Designing a nanobody against a cellobiose-specific PTS IIA component

A helical surface that mixes greasy and charged side chains poses an awkward chemical problem. A binder has to cover the hydrophobic groups without stranding their polar neighbours away from water. The surface here belonged to the IIA component of the cellobiose-specific phosphotransferase system (PTS) of Malacoplasma iowae, where leucines, isoleucines and a phenylalanine lay among glutamates and amides.

Target sequence: MSFTYEKLAEVAFQIITFTGEAKSFAMLAIYAAKDKKFEEAKENIKKANENINKASEQHFDLIQKEASGETINVPLILMHAEDQLLSTQTLILMAEEMIDLHKKLAEK

Starting nanobody: QVQLVESGGGLVQPGGSLRLSCVDSRSISDFPMVNWYRQAPGKERELVAALLFRDNTKYADSVKGRFTISRDNAKNTVYLQMRDLKPEDTAVYYCNLRLGLLRELGPWGQGTQVTVSS

Backbone model:
């Protein structure tokens, strides 16, 4: 079954939605760590990871269909969604480093 | 060019287990997806398992609960542990890297044959 623009735009919307939620939770985790609320920071990282995983599942489905021989013409909105996904993964990694840094500072 | 090398296939009875290996000769960051595919004669290539961000995993419905993908960074190796093998799992298995929506990063290797005899 070929991919329509509307189908690919819906996938992009799902990715953008989940990565937006993940980005918010990652920032909340940093803010919680700055206030020394480390259990709250940990819970926010957990929620960020849950959302990024849902976004990443959209990639698996597309790649599975492409492996069957279909050519996928990637619209600009899906490129934007990919940029948001990768940027948010980086943000989550940095948020975890910021939490660790604030824990070490609190120990001194 | 990037190329992963597959090994660990063989002949096994239904219900048996095998562990496939995919050697990554590069020092790549944790961002690339590492994917396992399979292709039976006369059939299209099927994505069966993916290792994603922070070792999150995703599986095709046909192998959920039976296959497990994992990584050993010290050996630059990704594994596919296959349990409760069925005759329909018979195929050549391939691994490859994928960066987001880009195509696989390297050419397909020779693969490793898995045969489940009834």
């Amino acid at each position: 079954m070929s991919f329509t623009y509307e189908k690919l735009a819906e996938v992009a919307f799902q990715i953008i939605t989940f990565t937006g939620e993940a980005k918010s939770f990652a920032m909340l985790a940093i803010y919680a760590a700055k206030d020394k609320k480390f259990e709250e920071a940990k819970e926010n990282i957990k929620k960020a990871n849950e959302n990024i995983n849902k976004a990443s599942e959209q990639h698996f489905d597309l790649i599975q269909k492409e492996a069957s021989g279909e050519t996928i013409n990637v619209p600009l909105i899906l490129m934007h969604a990919e940029d948001q996904l990768l940027s948010t993964q980086t943000l989550i990694l940095m948020a975890e480093e910021m939490i660790d840094l604030h824990k070490k500072l609190a120990e001194k | 060019q990037v190329q992963l090398v597959e090994s660990g296939g063989g002949l096994v009875q239904p219900g048996g287990s095998l562990r496939l290996s995919c050697v990554d000769s590069r020092s790549i960051s944790d961002f690339p997806m590492v994917n396992w595919y399979r292709q039976a004669p006369g059939k299209e290539r099927e994505l069966v398992a993916a290792l994603l961000f922070r070792d999150n995993t995703k599986y095709a419905d046909s192998v959920k609960g039976r296959f497990t993908i994992s990584r050993d960074n010290a050996k630059n190796t990704v594994y596919l542990q296959m349990r409760d093998l069925k005759p329909e799992d018979t195929a050549v298995y391939y691994c490859n890297l994928r960066l987001g929506l880009l195509r696989e990063l390297g050419p397909w290797g020779q693969g490793t044959q898995v045969t489940v005899s009834s």

All structures and outcomes below were computed, so they are forecasts of binding with no measurement behind them. Residues are numbered sequentially along each chain, without an antibody numbering scheme.

In the starting model, the nanobody's framework lay against target F60, I63, Q64, A67 and S68. CDR2 reached from target F60 across to L93 and E96, while CDR3 met target H59, L62, I63, E66 and L78. Each mutant carried one or two swaps in the nanobody and was compared with the working design, meaning the best one found up to that point.

1. R98K, in CDR3, decreased predicted affinity. The arginine had packed against target I63 and formed a salt bridge with target E66, but the lysine mutant could not be placed on the target with confidence. Lysine keeps the charge while giving up some reach and the flat guanidinium group, which may have mattered. Without a reliable pose, that remained a guess.

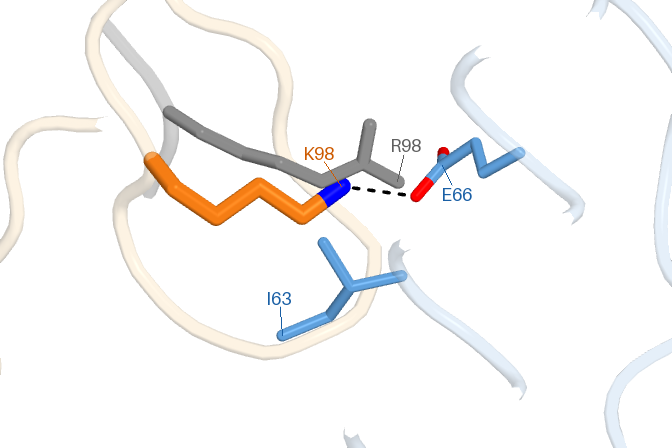
R98K beside target I63 and E66, with the old side chain in gray, the new one in orange and target residues in blue. The close-ups each come from a single predicted structure, whose polar contacts are dashed; the text counts only contacts that most of the models share.

2. With A50P in CDR2, predicted affinity fell. Proline rested on target F60 as alanine had, but binder M33 lost contact with target I63, and binder E104 came close to the similarly charged target E66. Proline restricts the backbone and removes an amide hydrogen, so it may have disturbed the surrounding structure.

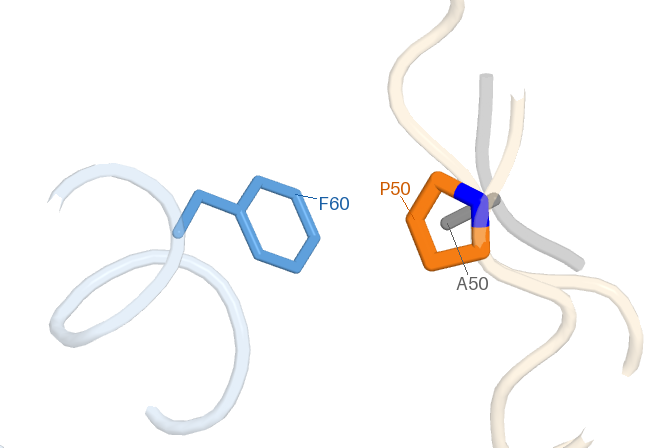
A50P beside target F60.

3. The CDR1 swap F31A left predicted affinity about the same. Neither side chain touched the target consistently, which probably explained why the ring was dispensable. Elsewhere, binder L101 gained a backbone hydrogen bond to target E82, while binder N56 lost its hydrogen bond to target N53. The swap was not kept.

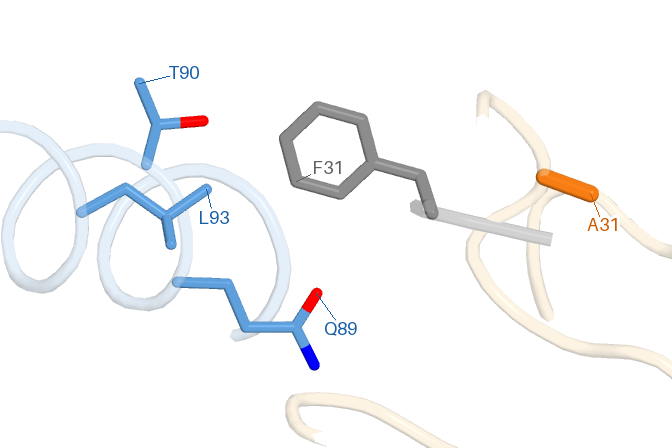
F31A with target Q89, T90 and L93.

4. L52F and N56H, both in CDR2, together increased predicted affinity. The leucine had only grazed target S56, whereas the phenylalanine packed against it. The asparagine had packed on and hydrogen-bonded to target N53; histidine packed on both N53 and target E57 and hydrogen-bonded to the latter. Binder L101 also gained a backbone hydrogen bond to target E82. The rings plausibly filled space along the helix, though their separate contributions were unknown. This mutant became the working design.

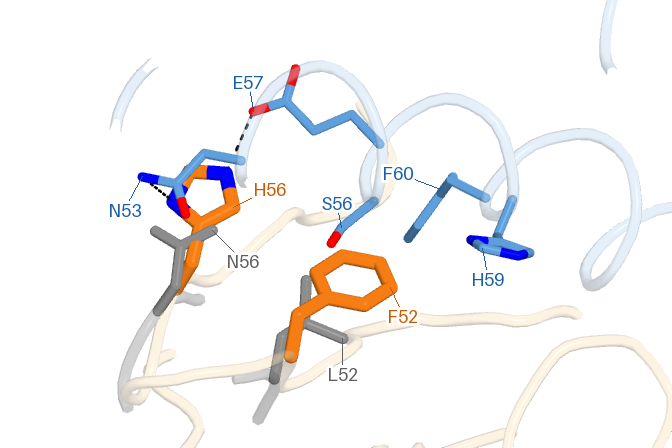
L52F and N56H among target N53, S56, E57, H59 and F60.

5. Predicted affinity decreased when F53N and H56N were made together in CDR2. Binder F53 had lain against target I52, Q89 and L93, but asparagine scarcely reached Q89. At binder position 56, contacts with target N53 and E57 gave way to a hydrogen bond to target S56. Binder P32 and K58 picked up packing on target L86 and S56, respectively. Uncovering the hydrophobic patch was a likely cost, although either swap could have contributed.

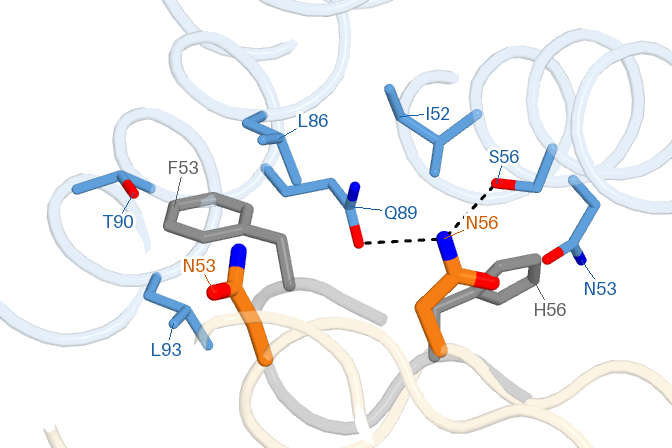
F53N and H56N near target I52, N53, S56, Q89 and L93, with the old binder laid onto the new pose.

6. L101F, in CDR3, made no appreciable difference to predicted affinity. Leucine had packed on target H59, L78 and E82. Phenylalanine packed on target H59, L62, I63 and L78 and retained the backbone hydrogen bond to E82. Meanwhile binder M33 lost its hold on target I63, so gains and losses may have cancelled. The working design kept leucine.

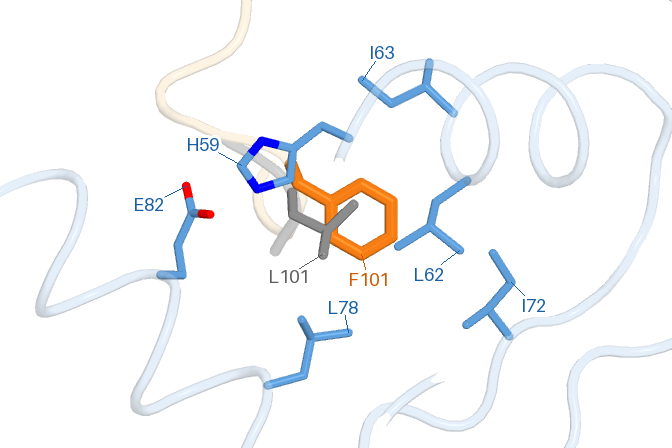
L101F among target H59, L62, I63, L78 and E82.

7. Predicted affinity held roughly steady with Y59M in CDR2. Tyrosine and methionine both only brushed target F60, suggesting that this side chain contributed little. Binder F52 gained packing on target E57 without evident benefit, and the swap was set aside.

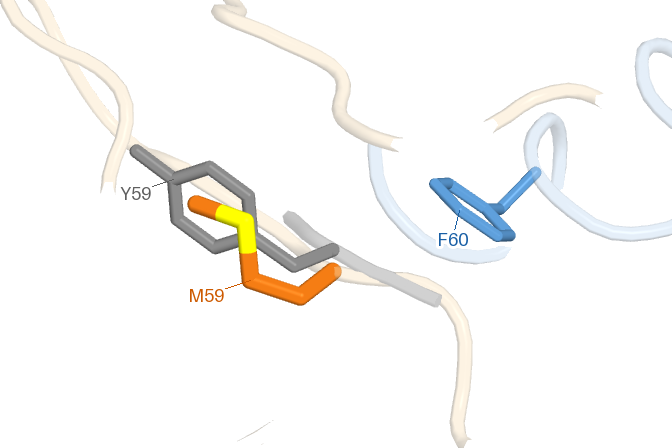
Y59M near target F60.

8. The CDR2 pair R54F and Y59I sharply decreased predicted affinity. Binder R54 had formed a salt bridge with target E96. Phenylalanine gave that up to pack on target I52, Q89, I92 and L93, while binder F53 lost contact with L93. Isoleucine at binder position 59 stayed as peripheral to target F60 as tyrosine had been. R54F was thus the likelier culprit, though it was not tested alone: it removed a charge pair and seemed to compete with its neighbour for the same patch.

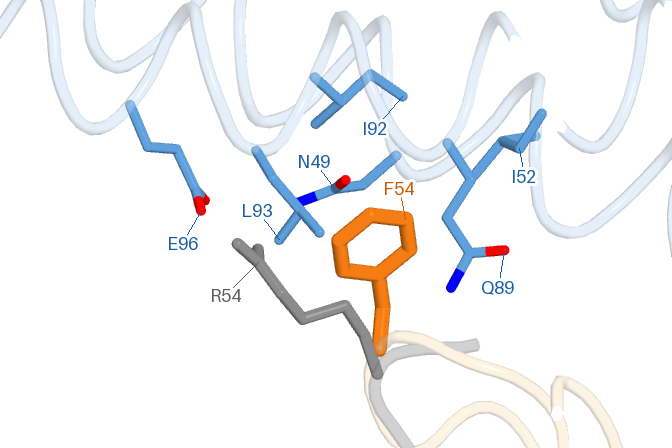
R54F with target I52, Q89, I92, L93 and E96.

9. Combining K58R in CDR2 with L102F in CDR3 lowered predicted affinity. Lysine had packed on target E57 and F60, and arginine kept only F60. At binder position 102, a glancing contact with target V74 grew into packing on V74 and target L78. That added hydrophobic contact did not yield a better design, and the loss could not be assigned to either swap.

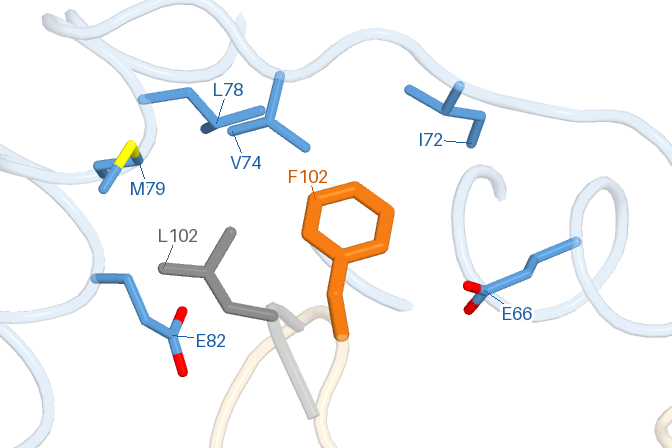
L102F near target V74, L78, M79 and E82.

10. A mutant carrying H56N and L102F also had decreased predicted affinity. The asparagine packed on and hydrogen-bonded to target N53 but lacked histidine's contacts with target E57. This time binder F102 found no stable partner, so its earlier packing was not dependable. The result was consistent with a useful bond from histidine to E57, but the second swap prevented a clean test.

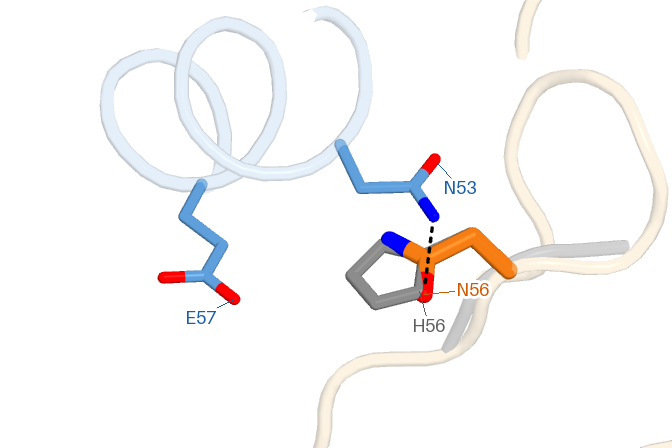
H56N beside target N53 and E57.

11. On its own, L102I reduced predicted affinity. Isoleucine packed on target V74, which leucine had hardly touched, so the contacts did not explain the decrease. Branching next to the backbone may have suited the CDR3 loop poorly.

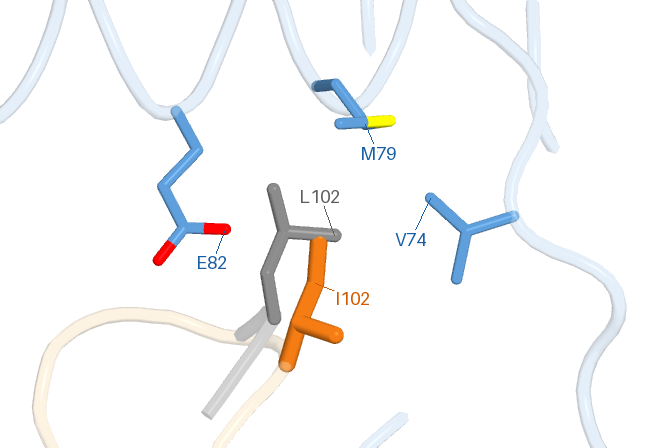
L102I near target V74, M79 and E82.

12. L99I, in CDR3, left predicted affinity essentially unchanged. Leucine had skimmed target E82 and L86, and isoleucine made no lasting contact. There was apparently little to lose here, and the working design stayed as it was.

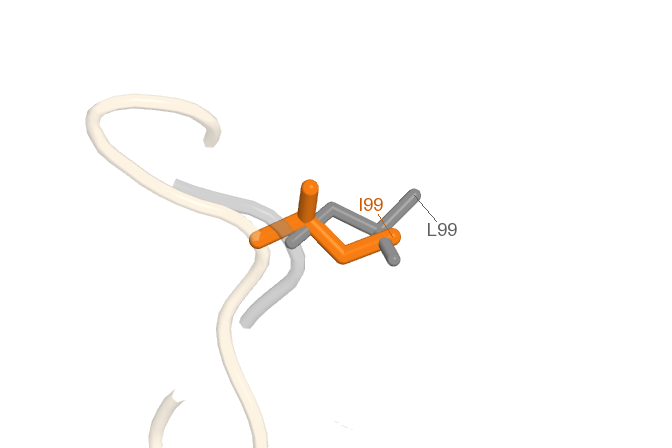
L99I, with no target residue close enough to be drawn.

13. Predicted affinity dropped with A50Q in CDR2 and G100L in CDR3. Glutamine still packed on target F60. Glycine had lain just within reach of target E82, whereas the new leucine packed on target L86, and binder L101 lost contact with target L78. Replacing a flexible glycine may have reshaped the loop, or a polar amide may have fitted badly beside the target's ring. The pair did not distinguish these possibilities.

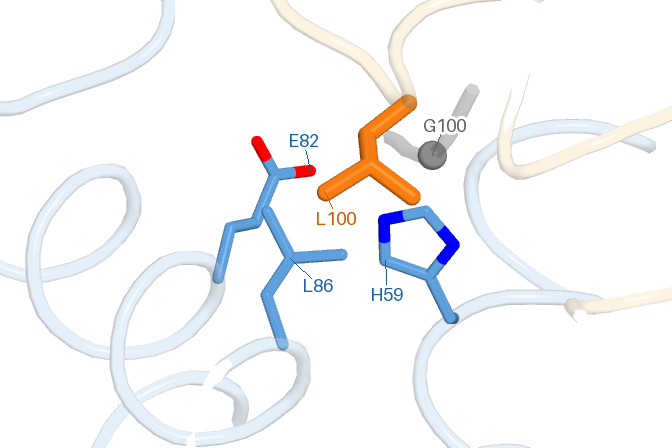
G100L with target H59, E82 and L86.

14. Y59E and L99I together produced no clear change in predicted affinity. Glutamate made the same marginal contact with target F60 as tyrosine, and isoleucine only grazed target E82. Even a new charge was tolerated at binder position 59, as would be expected at the rim of an interface. Neither swap was retained.

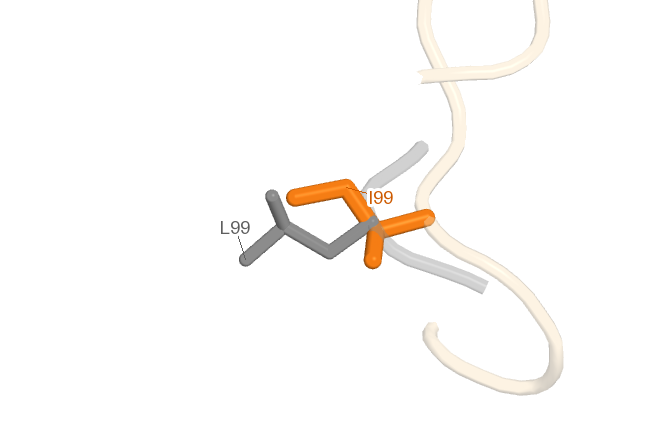
L99I, shown without target residues because none lay near enough.

15. With T57P and K58D in CDR2, predicted affinity increased. Binder position 57 had no consistent target contact before or after. Aspartate kept lysine's packing on target F60 but placed a negative charge near target E57, which would ordinarily be unfavorable. Binder A60, in the framework, gained packing on target F60. Proline may have stiffened the backbone, or the shorter side chain may have let this stretch settle closer; neither idea was tested separately. Both swaps entered the working design.

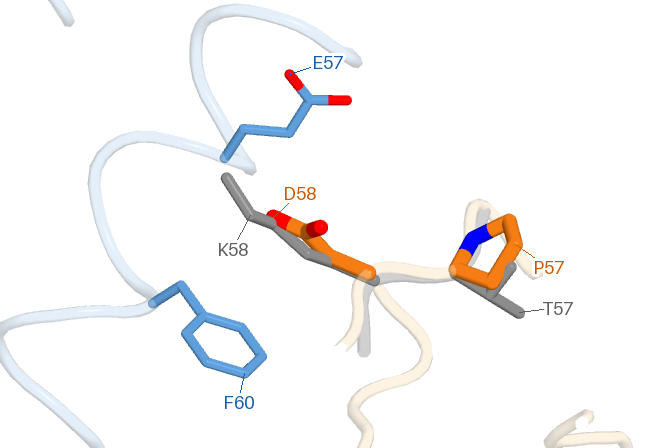
T57P and K58D near target E57 and F60.

16. F53L paired with Y59F caused a large decrease in predicted affinity. Leucine kept contact with target Q89 but lost target I52 and L93, while binder position 59 remained barely in touch with target F60. The rest of CDR2 shifted as well. Binder F52 left target S56, binder H56 lost its packing on target N53 and its bond to target E57, and both met Q89 instead. Binder D58 gained a hydrogen bond to S56. Given the earlier tolerance at position 59, the F53 ring had probably been holding the loop in place.

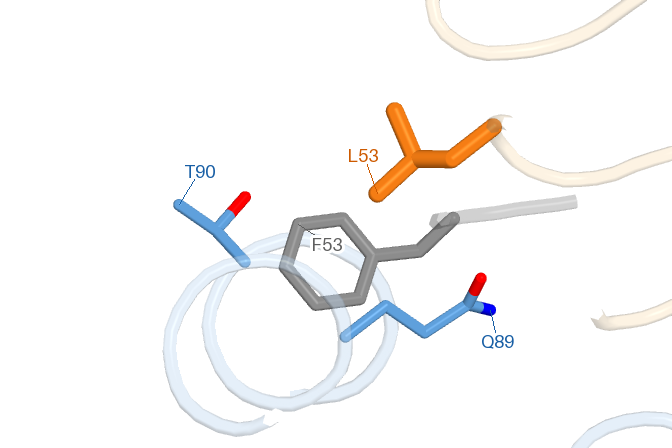
F53L near target Q89 and T90, with the old binder laid onto the new pose.

17. Predicted affinity declined with F52D. The ring had packed on target S56 and H59, whereas aspartate lay against target Q89. Binder R54 gained hydrogen bonds to target N49 and N53 and packing on Q89. However, binder Y37 lost target A67, binder F53 lost target I52, and binder H56 lost its bond to target E57. A small charged group apparently could not supply the bulk that kept the nanobody seated.

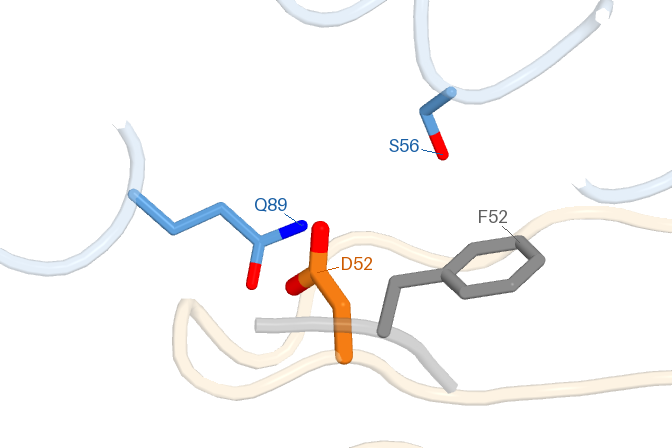
F52D near target S56 and Q89, with the old binder laid onto the new pose.

18. H56R decreased predicted affinity steeply. Histidine had packed on and hydrogen-bonded to both target N53 and E57, but arginine engaged only N53, despite the nearby negative charge. Binder F52 moved from target S56 to target F60, and binder A60 lost contact with that ring. New packing of binder F53 on target I92 and binder L102 on target M79 did not compensate. The compact imidazole seemed to span the two polar residues in a way that neither asparagine nor arginine had.

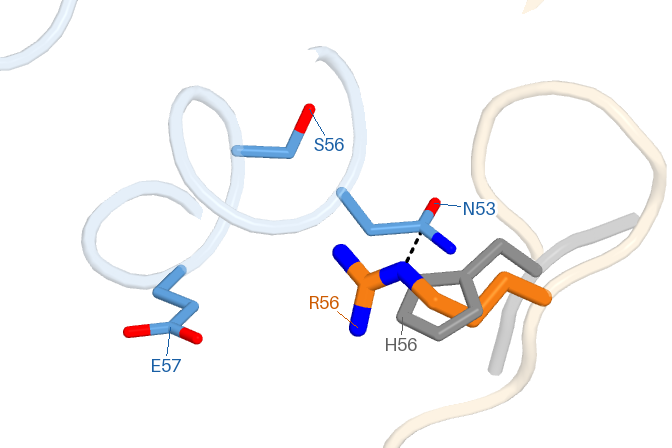
H56R beside target N53, S56 and E57.

19. L101F, now made with P57 and D58 present, raised predicted affinity. Like leucine, the ring packed on target H59, L62 and E82. It added target I63 while giving up target L78 and the backbone hydrogen bond to E82. Binder L102 gained packing on E82, and binder E104 no longer sat close to target E66. Unlike in mutant 6, binder M33 kept its contact with I63. Fuller coverage of I63 and relief of charge repulsion may explain why the same swap fared differently in this background. It was kept.

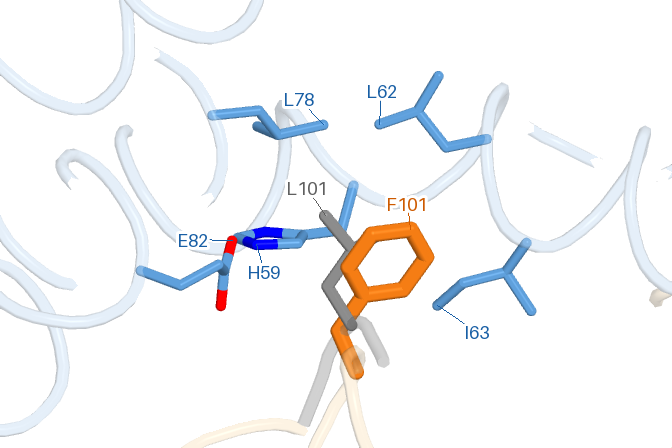
L101F with target H59, L62, I63, L78 and E82.

Mutant 19 was the best design overall, carrying L52F, N56H, T57P, K58D and L101F. Its predicted affinity was far higher than that of the starting nanobody, and its interface was modelled with confidence.

Final nanobody: QVQLVESGGGLVQPGGSLRLSCVDSRSISDFPMVNWYRQAPGKERELVAALFFRDHPDYADSVKGRFTISRDNAKNTVYLQMRDLKPEDTAVYYCNLRLGFLRELGPWGQGTQVTVSS

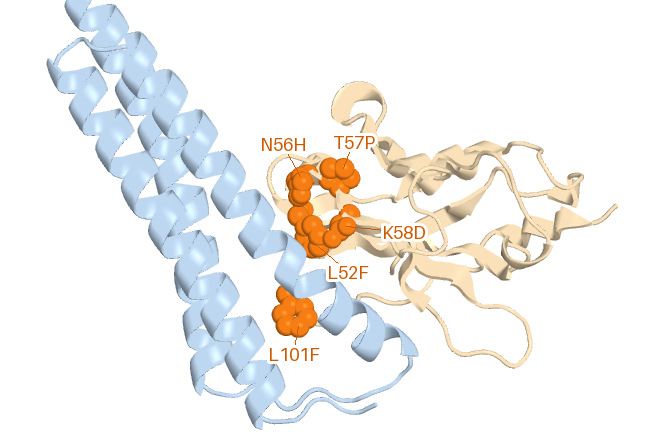
The final complex, with the target in pale blue, the binder in pale orange and the side chains that differ from the start as orange spheres.

The predictions favored a binder that covered the target's hydrophobic patches with well-fitted side chains. Around target F60 and I63, this involved binder M33, Y37, L47, A60 and a small A50. Aromatic rings suited binder position 52, against target S56, H59 and I63, and position 53, against target I52, Q89 and L93. A ring at binder position 101 suited target H59, L62 and I63, although its benefit depended on the rest of the design.

At the polar positions, the models favored histidine at binder position 56, bridging target N53 and E57, and arginines at binder positions 54 and 98, paired with target E96 and E66. Binder P57 and D58 were supported only as a pair. Binder positions 31, 59 and 99 tolerated some substitutions but offered no predicted gain.

The changes to avoid, on these predictions, were lysine at binder position 98, proline at 50, aspartate at 52, arginine at 56 and isoleucine at 102. Paired swaps also argued, less directly, against removing binder F53, R54 or G100 and against phenylalanine at 102. Added contact did not by itself raise predicted affinity, and the better designs were those in which new packing left the existing anchors in place.